The target is an antitoxin SocA-like Panacea domain-containing protein from Actinoplanes.

Target sequence: MTTTANSVIKAIESRRPDQTGTRLNLLLFLCQGHFLAGTGAPLFAEPIYATPAGVHIDADPDEPAADMNNRQLGFVGYTLHRYADMTDADLLSLVQVSSAWQLAARAEDDPRIEWAWLTDWFRRPAERHGKPTAEETADFAARRKARTGG

Starting minibinder sequence: GMTVKEVRDLAEEAAAEITRAGFALLQELIAEALRRASETEGEETEKFQILAVEITYMAMDVQDKLNA

Here is the predicted structure of the unmutated complex.
């Protein structure tokens, strides 16, 4: 079952109103990747484009937000639980290191990220594991703050 | 008696059966978590929603072993 990018944005904002700005596009990328990995279908149909600043999704803010089912909301919640406390720089780096982003970024005229590329990347065992809580994430960041570079 | 190959083949077959049964149980538990999310409210609903994803990934780990 497929919803819309705007519906996912509204679900993110409802659960974590602190998640705003360009981070929303990065979180949409992550939601879509995990949903494809776990279900085989896209969470939303709007294409994702690789950009120098991260990704771009053409969400229609005037489209009414649809209710989302427990499966869809589970992947939103999982994504927020895992990623929402990361720094902007770490989140961007995580997205841009993916082969899905890199393959799209090499195209000059259509940097569209194919769903198959996201599916392959997010089905890797490393992407299925290592989902610390917000507290665990803060603890790791505090212990490793001097090593953030890149 | 059985040969080395016959013993190995039976052991591998038994391990595959256990793995397949575990995968089936994990699929049932995904459905249970989603059902419980519908029966609960607030933070508990969110926990069941996230749990369904976690179990989905456990099932994928098991699936990888079946396809190895």
């Amino acid at each position: 079952m497929t919803t819309t990018a705007n519906s996912v944005i509204k679900a993110i904002e409802s659960r974590r109103p602190d998640q705003t700005g360009t981070r929303l596009n990065l979180l949409l990328f992550l939601c879509q990747g995990h949903f494809l990995a776990g279900t085989g279908a896209p969470l939303f149909a709007e294409p994702i484009y690789a950009t120098p600043a991260g990704v771009h999704i053409d969400a229609d803010p005037d489209e009414p937000a649809a209710d989302m089912n427990n499966r869809q909301l589970g992947f939103v919640g999982y994504t927020l639980h895992r990623y929402a406390d990361m720094t902007d720089a770490d989140l961007l780096s995580l997205v841009q290191v993916s082969s899905a982003w890199q393959l799209a970024a090499r195209a000059e005229d259509d940097p569209r990220i194919e769903w198959a590329w996201l599916t392959d990347w997010f089905r890797r065992p490393a992407e299925r594991h290592g989902k610390p809580t917000a507290e665990e994430t803060a603890d790791f960041a505090a212990r490793r703050k001097a090593r953030t570079g890149g | 008696g059985m040969t080395v190959k016959e013993v190995r083949d039976l052991a591998e077959e038994a391990a595959a059966e256990i793995t397949r049964a575990g995968f089936a149980l994990l699929q049932e538990l995904i459905a249970e978590a989603l059902r419980r999310a519908s029966e609960t409210e607030g933070e508990e609903t969110e926990k069941f929603q996230i749990l369904a994803v976690e179990i989905t990934y456990m099932a994928m780990d098991v699936q990888d072993k079946l396809n190895a």

All structures and binding outcomes described here are predictions drawn from models of the complex, not measurements.

The first mutant carries I50K, in helix 3 of the binder, and the predicted effect is strongly negative. In the parent sequence, Ile50 rests against Gly77 and Tyr78 of the target. With lysine there, the binder cannot be placed with confidence, so there are no new contacts to read. A glycine beside an aromatic ring offers a shallow, largely nonpolar surface, and a charged amine would probably give up water there for little in return. The parent sequence stays as it is.

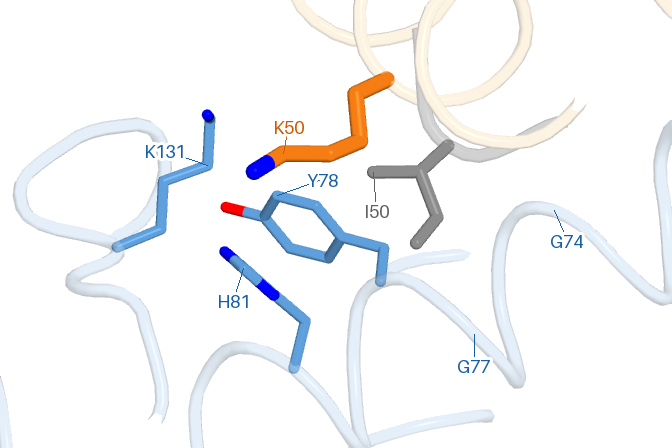
I50K laid onto the earlier design's pose, with the old side chain in gray, the new one in orange and target residues, including Gly77 and Tyr78, in blue. Only one of the repeated predictions is pictured each time, with dashes for its possible hydrogen bonds; the text follows the consensus of the predictions, so the two can differ.

Further along helix 3, M60Q has a neutral predicted effect. Met60 lies against the target's Ala37, Arg123 and Arg128. Glutamine keeps the packing on Arg128, loses that on Arg123, and forms hydrogen bonds to Arg128 and the backbone of Ala37. The polar gains seem to offset the lost packing, and methionine is retained.

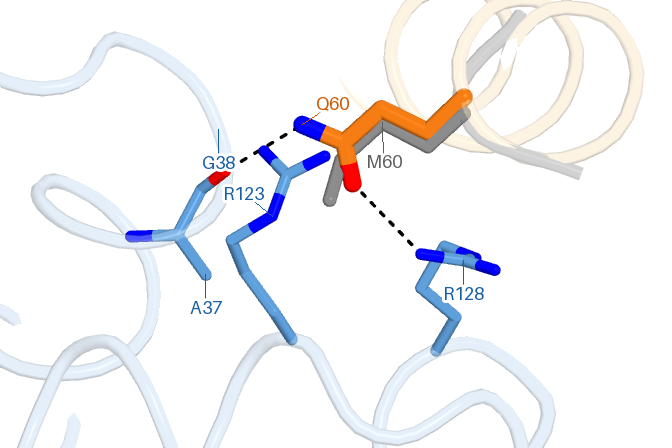
M60Q with target residues Ala37, Gly38, Arg123 and Arg128.

For V53Q, the predicted effect is negative, and by a wide margin. Val53 sits on helix 3, about a turn from Ile50, and nestles against Gly74, Phe75 and Tyr78 of the target. The mutant yields no reliable binding pose. Since glycine has no side chain, the binder can approach the target helix closely here, and a longer, polar glutamine likely finds neither room nor partners for its amide. Valine stays.

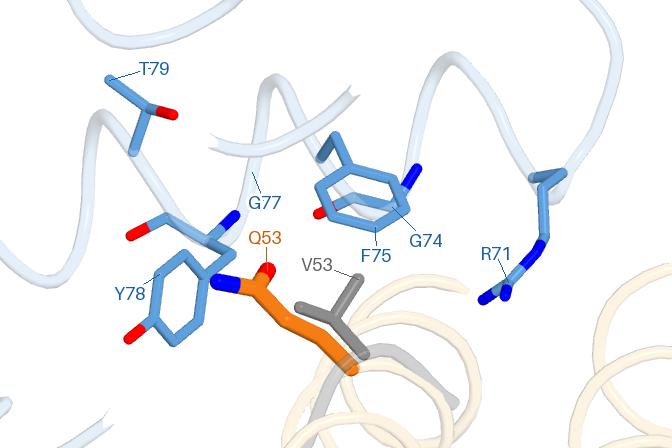
V53Q laid onto the earlier design's pose, with target residues including Gly74, Phe75 and Tyr78.

The neighboring replacement, E54Q, is neutral in its predicted effect. Glu54 has no persistent contact with the target in this parent sequence, whereas glutamine leans on the target's Tyr78. That extra touch apparently adds little, and the replacement is not kept.

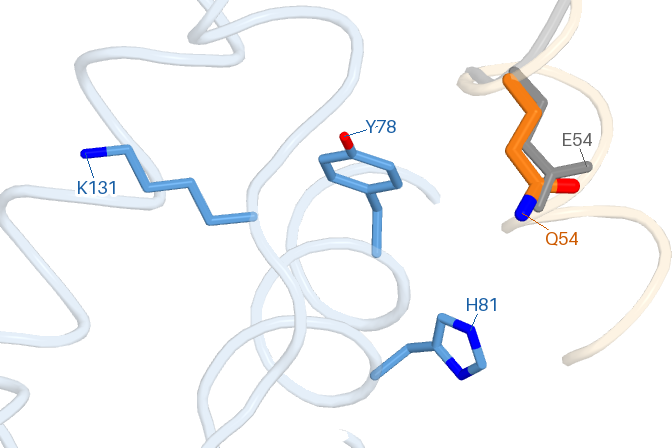
E54Q with target residues Tyr78, His81 and Lys131.

In helix 2, Q27D has a positive predicted effect. Neither the glutamine nor the aspartate holds a contact with the target, so direct interactions do not explain the gain. The binding site is rich in arginine, and an added negative charge might help at long range, or it might subtly alter how the binder's helices sit together. This mutant becomes the parent sequence.

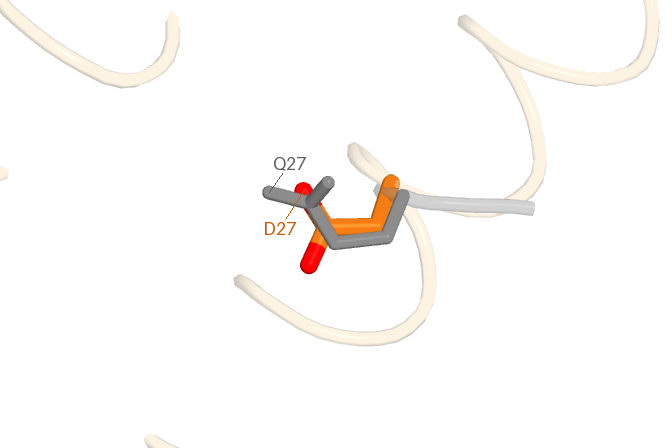
Q27D, with the old binder laid onto the new pose and no target residue near enough to be drawn.

On that background, the predicted effect of E54Y is neutral. Where glutamate makes no lasting contact, tyrosine packs against the target's Tyr78 and hydrogen bonds to its His81. Meanwhile the binder's Tyr57, a turn away, stops packing on the target's His34. The new interactions may simply be paid for by that loss, and Glu54 remains.

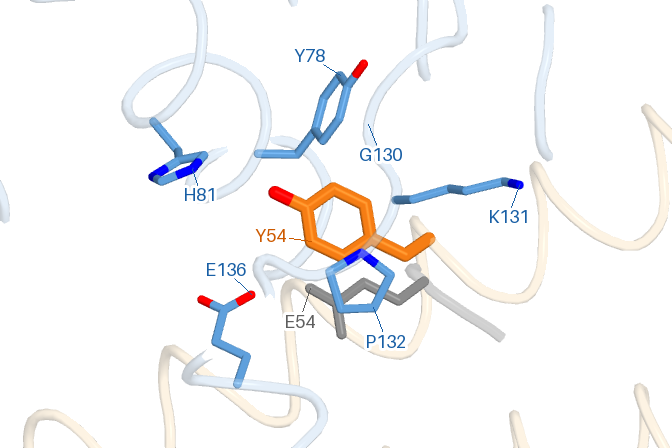
E54Y with nearby target residues, including Tyr78, His81 and Lys131.

M58T, also in helix 3, gives a neutral predicted effect. Neither methionine nor threonine engages the target consistently, which fits a position that is indifferent to a shorter, more polar side chain. The parent sequence is unchanged.

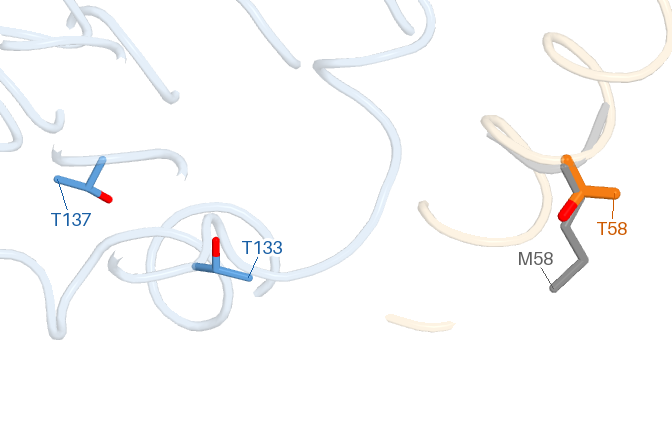
M58T with target residues Thr133 and Thr137.

With A21E, in helix 2, the predicted effect is positive. Alanine has no stable contact with the target and glutamate acquires none, so again the cause is not visible at the replaced residue. As with Q27D, an acidic group is added away from the interface, which would be consistent with a general attraction to the basic site, though an effect on the binder's own fold is also possible. The parent sequence now carries both Q27D and A21E.

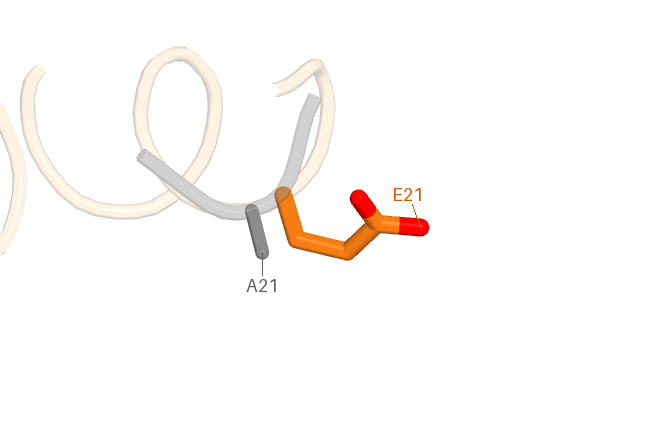
A21E, with no target residue close enough to be drawn.

The predicted effect of L34I, another helix 2 replacement, is neutral. Leu34 packs against the target's Asn70 and Arg71, and its backbone hydrogen bonds to Asn70. Isoleucine preserves all of this. A backbone bond depends little on how the side chain branches, and the two isomers offer a similar nonpolar surface. Leucine is left in place.

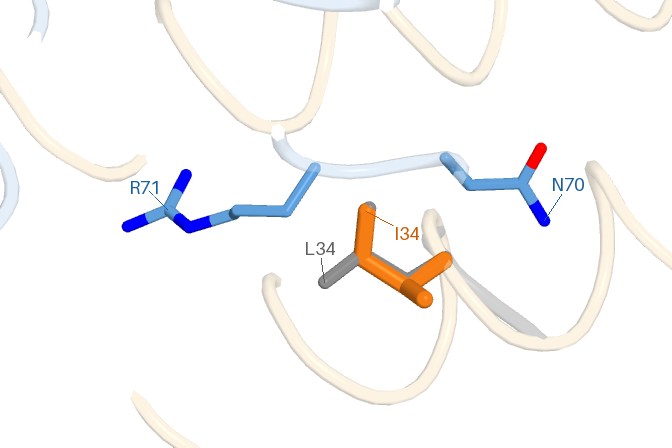
L34I with target residues Asn70 and Arg71.

M60Q is then tried on the current parent sequence, where its predicted effect is neutral as well. Glutamine again exchanges methionine's packing on the target's Ala37 and Arg123 for hydrogen bonds to the Ala37 backbone and Arg128, while still lying against Arg128. Arginine has both a hydrocarbon stem and a polar tip, which may be why either kind of partner serves. Met60 is kept.

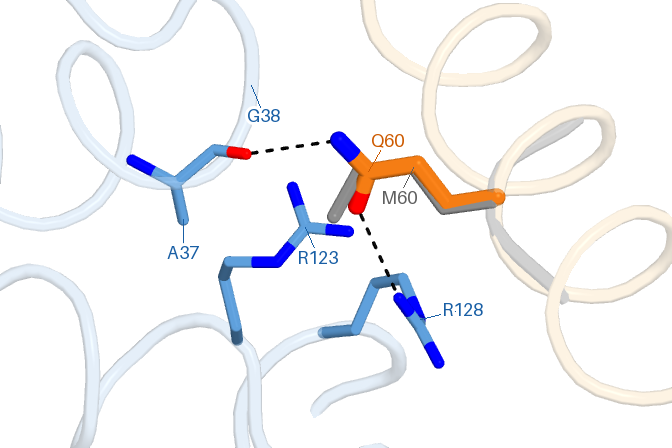
M60Q on the updated parent sequence, with target residues Ala37, Gly38, Arg123 and Arg128.

For the E54M mutant, the predicted effect is negative. In the present parent sequence, Glu54 has settled against the target's Tyr78, and methionine fails to maintain that contact. This may contribute, although gaining a Tyr78 contact brought no benefit with glutamine or tyrosine on earlier backgrounds. Both of those have polar ends, as glutamate does, so this position at the rim may prefer a side chain that interacts well with water. Glutamate stays.

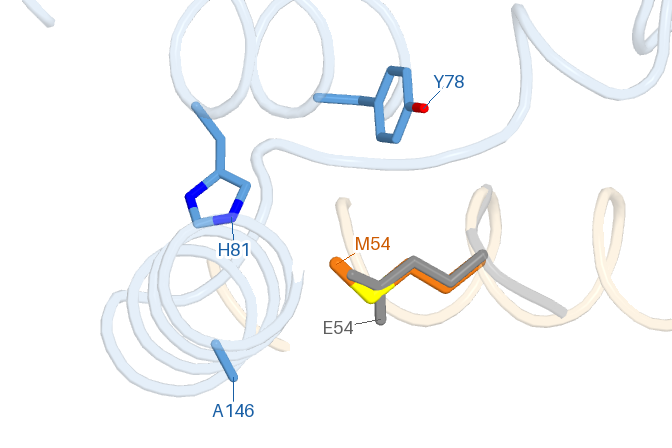
E54M with target residues Tyr78, His81 and Ala146.

In helix 1, K5G produces a neutral predicted effect. Lys5 has no regular partner on the target, and neither does glycine. Glycine usually destabilizes a helix, but so near the start of the chain that may matter little. The replacement is not adopted.

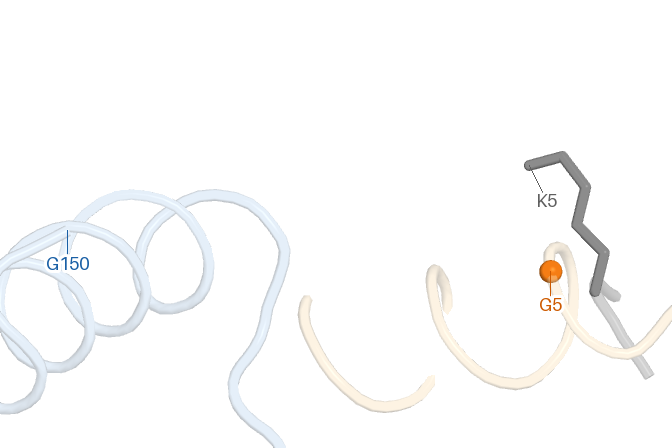
K5G with target residue Gly150.

T56V, back on the binding face of helix 3, is neutral in predicted effect. Thr56 packs on the target's Gly38 and hydrogen bonds to its Arg71. Valine, nearly the same shape but without the hydroxyl, keeps the Gly38 contact and loses the bond, and the binder's Met60 also slips off the target's Ala37. That these losses are tolerated suggests that fit matters more here than the hydrogen bond. Threonine remains in the parent sequence.

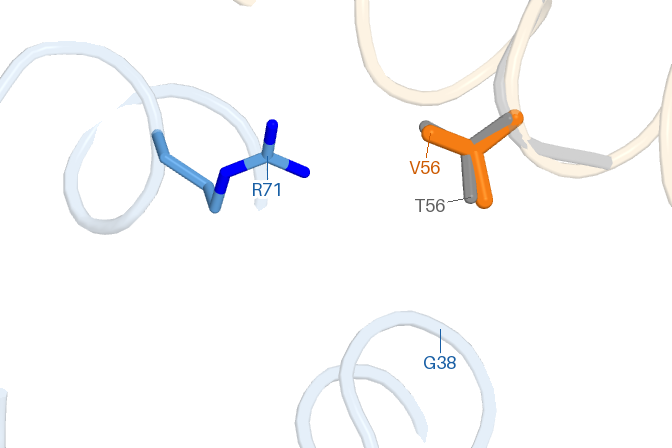
T56V with target residues Gly38 and Arg71.

A turn earlier in the same helix, the predicted effect of A52T is neutral too. Ala52 only grazes the target's Arg71, and threonine brushes both Arg71 and Gly74. There seems to be room for a slightly larger side chain, but it gains no firm interaction, and alanine is retained.

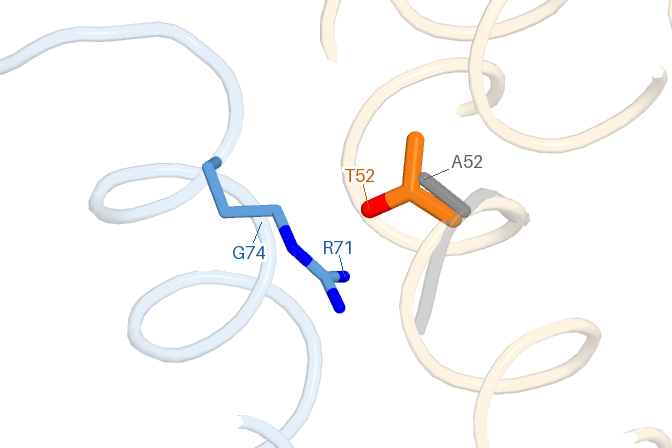
A52T with target residues Arg71 and Gly74.

R8Y, in helix 1, has a neutral predicted effect. Arg8 forms no sustained contact, while tyrosine packs against Arg147 near the target's C terminus. Aromatic rings often pair well with arginine, but a chain end is likely to be mobile and a poor anchor. Arg8 is kept. Like K5G, this replacement removes a positive charge without benefit, so net charge alone is unlikely to account for the gains from Q27D and A21E.

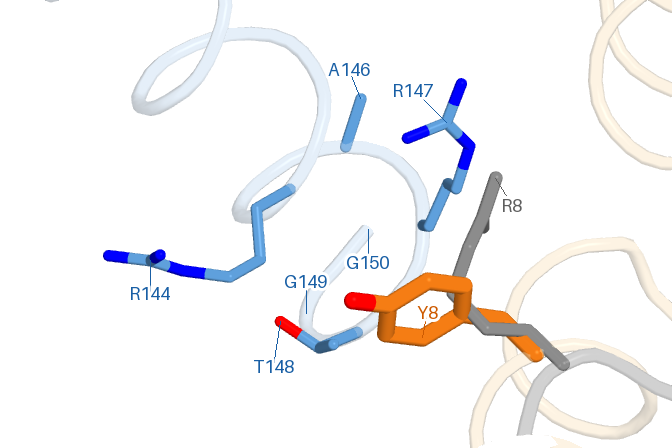
R8Y with the target's C-terminal residues, including Arg144 and Arg147.

For I30V, in helix 2, the predicted effect is again neutral. Ile30 makes only glancing contact with the target's Arg71, and valine does the same. The missing methyl group apparently contributes little, and the parent sequence stands.

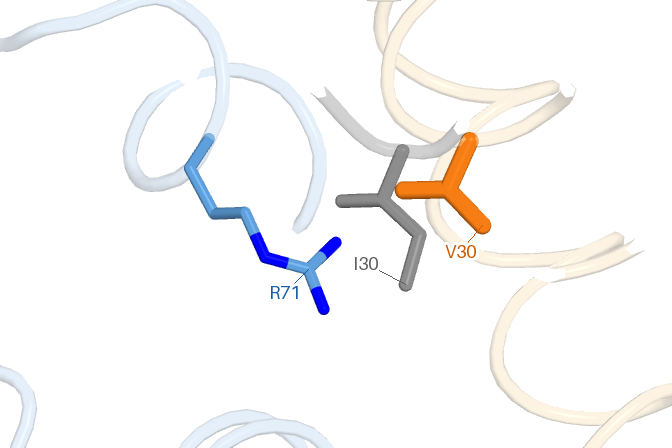
I30V with target residue Arg71.

The best design overall is the starting sequence with A21E and Q27D. Its predicted binding is much better than that of the start, and its interface is modeled with confidence. The contacts are nearly the same, except that Glu54 now rests on the target's Tyr78 and Gln49 no longer packs on the target's Gly74.

Final sequence: GMTVKEVRDLAEEAAAEITREGFALLDELIAEALRRASETEGEETEKFQILAVEITYMAMDVQDKLNA

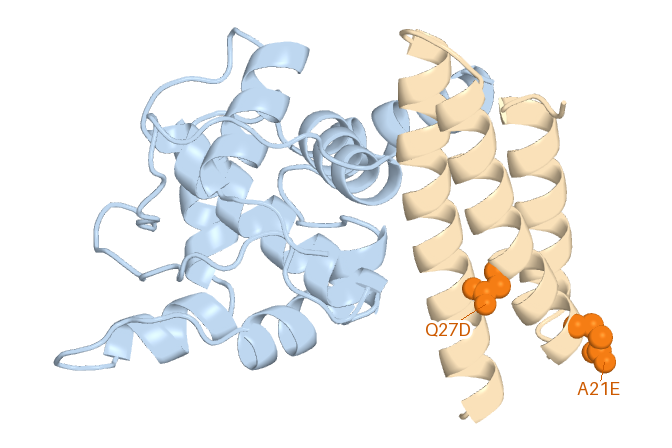
The whole final complex, with the target in pale blue, the binder in pale orange and the side chains that differ from the start, Glu21 and Asp27, as orange spheres.

For this target, the predictions favor a helix that lays compact, nonpolar side chains, Ile50 and Val53, on the surface formed by the target's Gly74, Phe75, Gly77 and Tyr78. Around that core, the models show polar anchors that were not themselves varied. The binder's Gln49 hydrogen bonds to Arg15 and Asn70, its Ser38 to Asn70, and its Tyr57 to His34, while its Asp61 and Asp64 form salt bridges with the target's Arg128.

The other contacting positions tested on the binder are more forgiving: leucine or isoleucine suits position 34, threonine or valine suits 56, and methionine or glutamine suits 60. Position 54 appears to prefer a polar end. Away from the interface, acidic residues at 21 and 27 are favored, for reasons the contacts do not reveal. The predictions argue most strongly against long charged or polar side chains at 50 and 53, and they also disfavor methionine at 54 and give little reward for extra contacts at the rim or with the target's tail.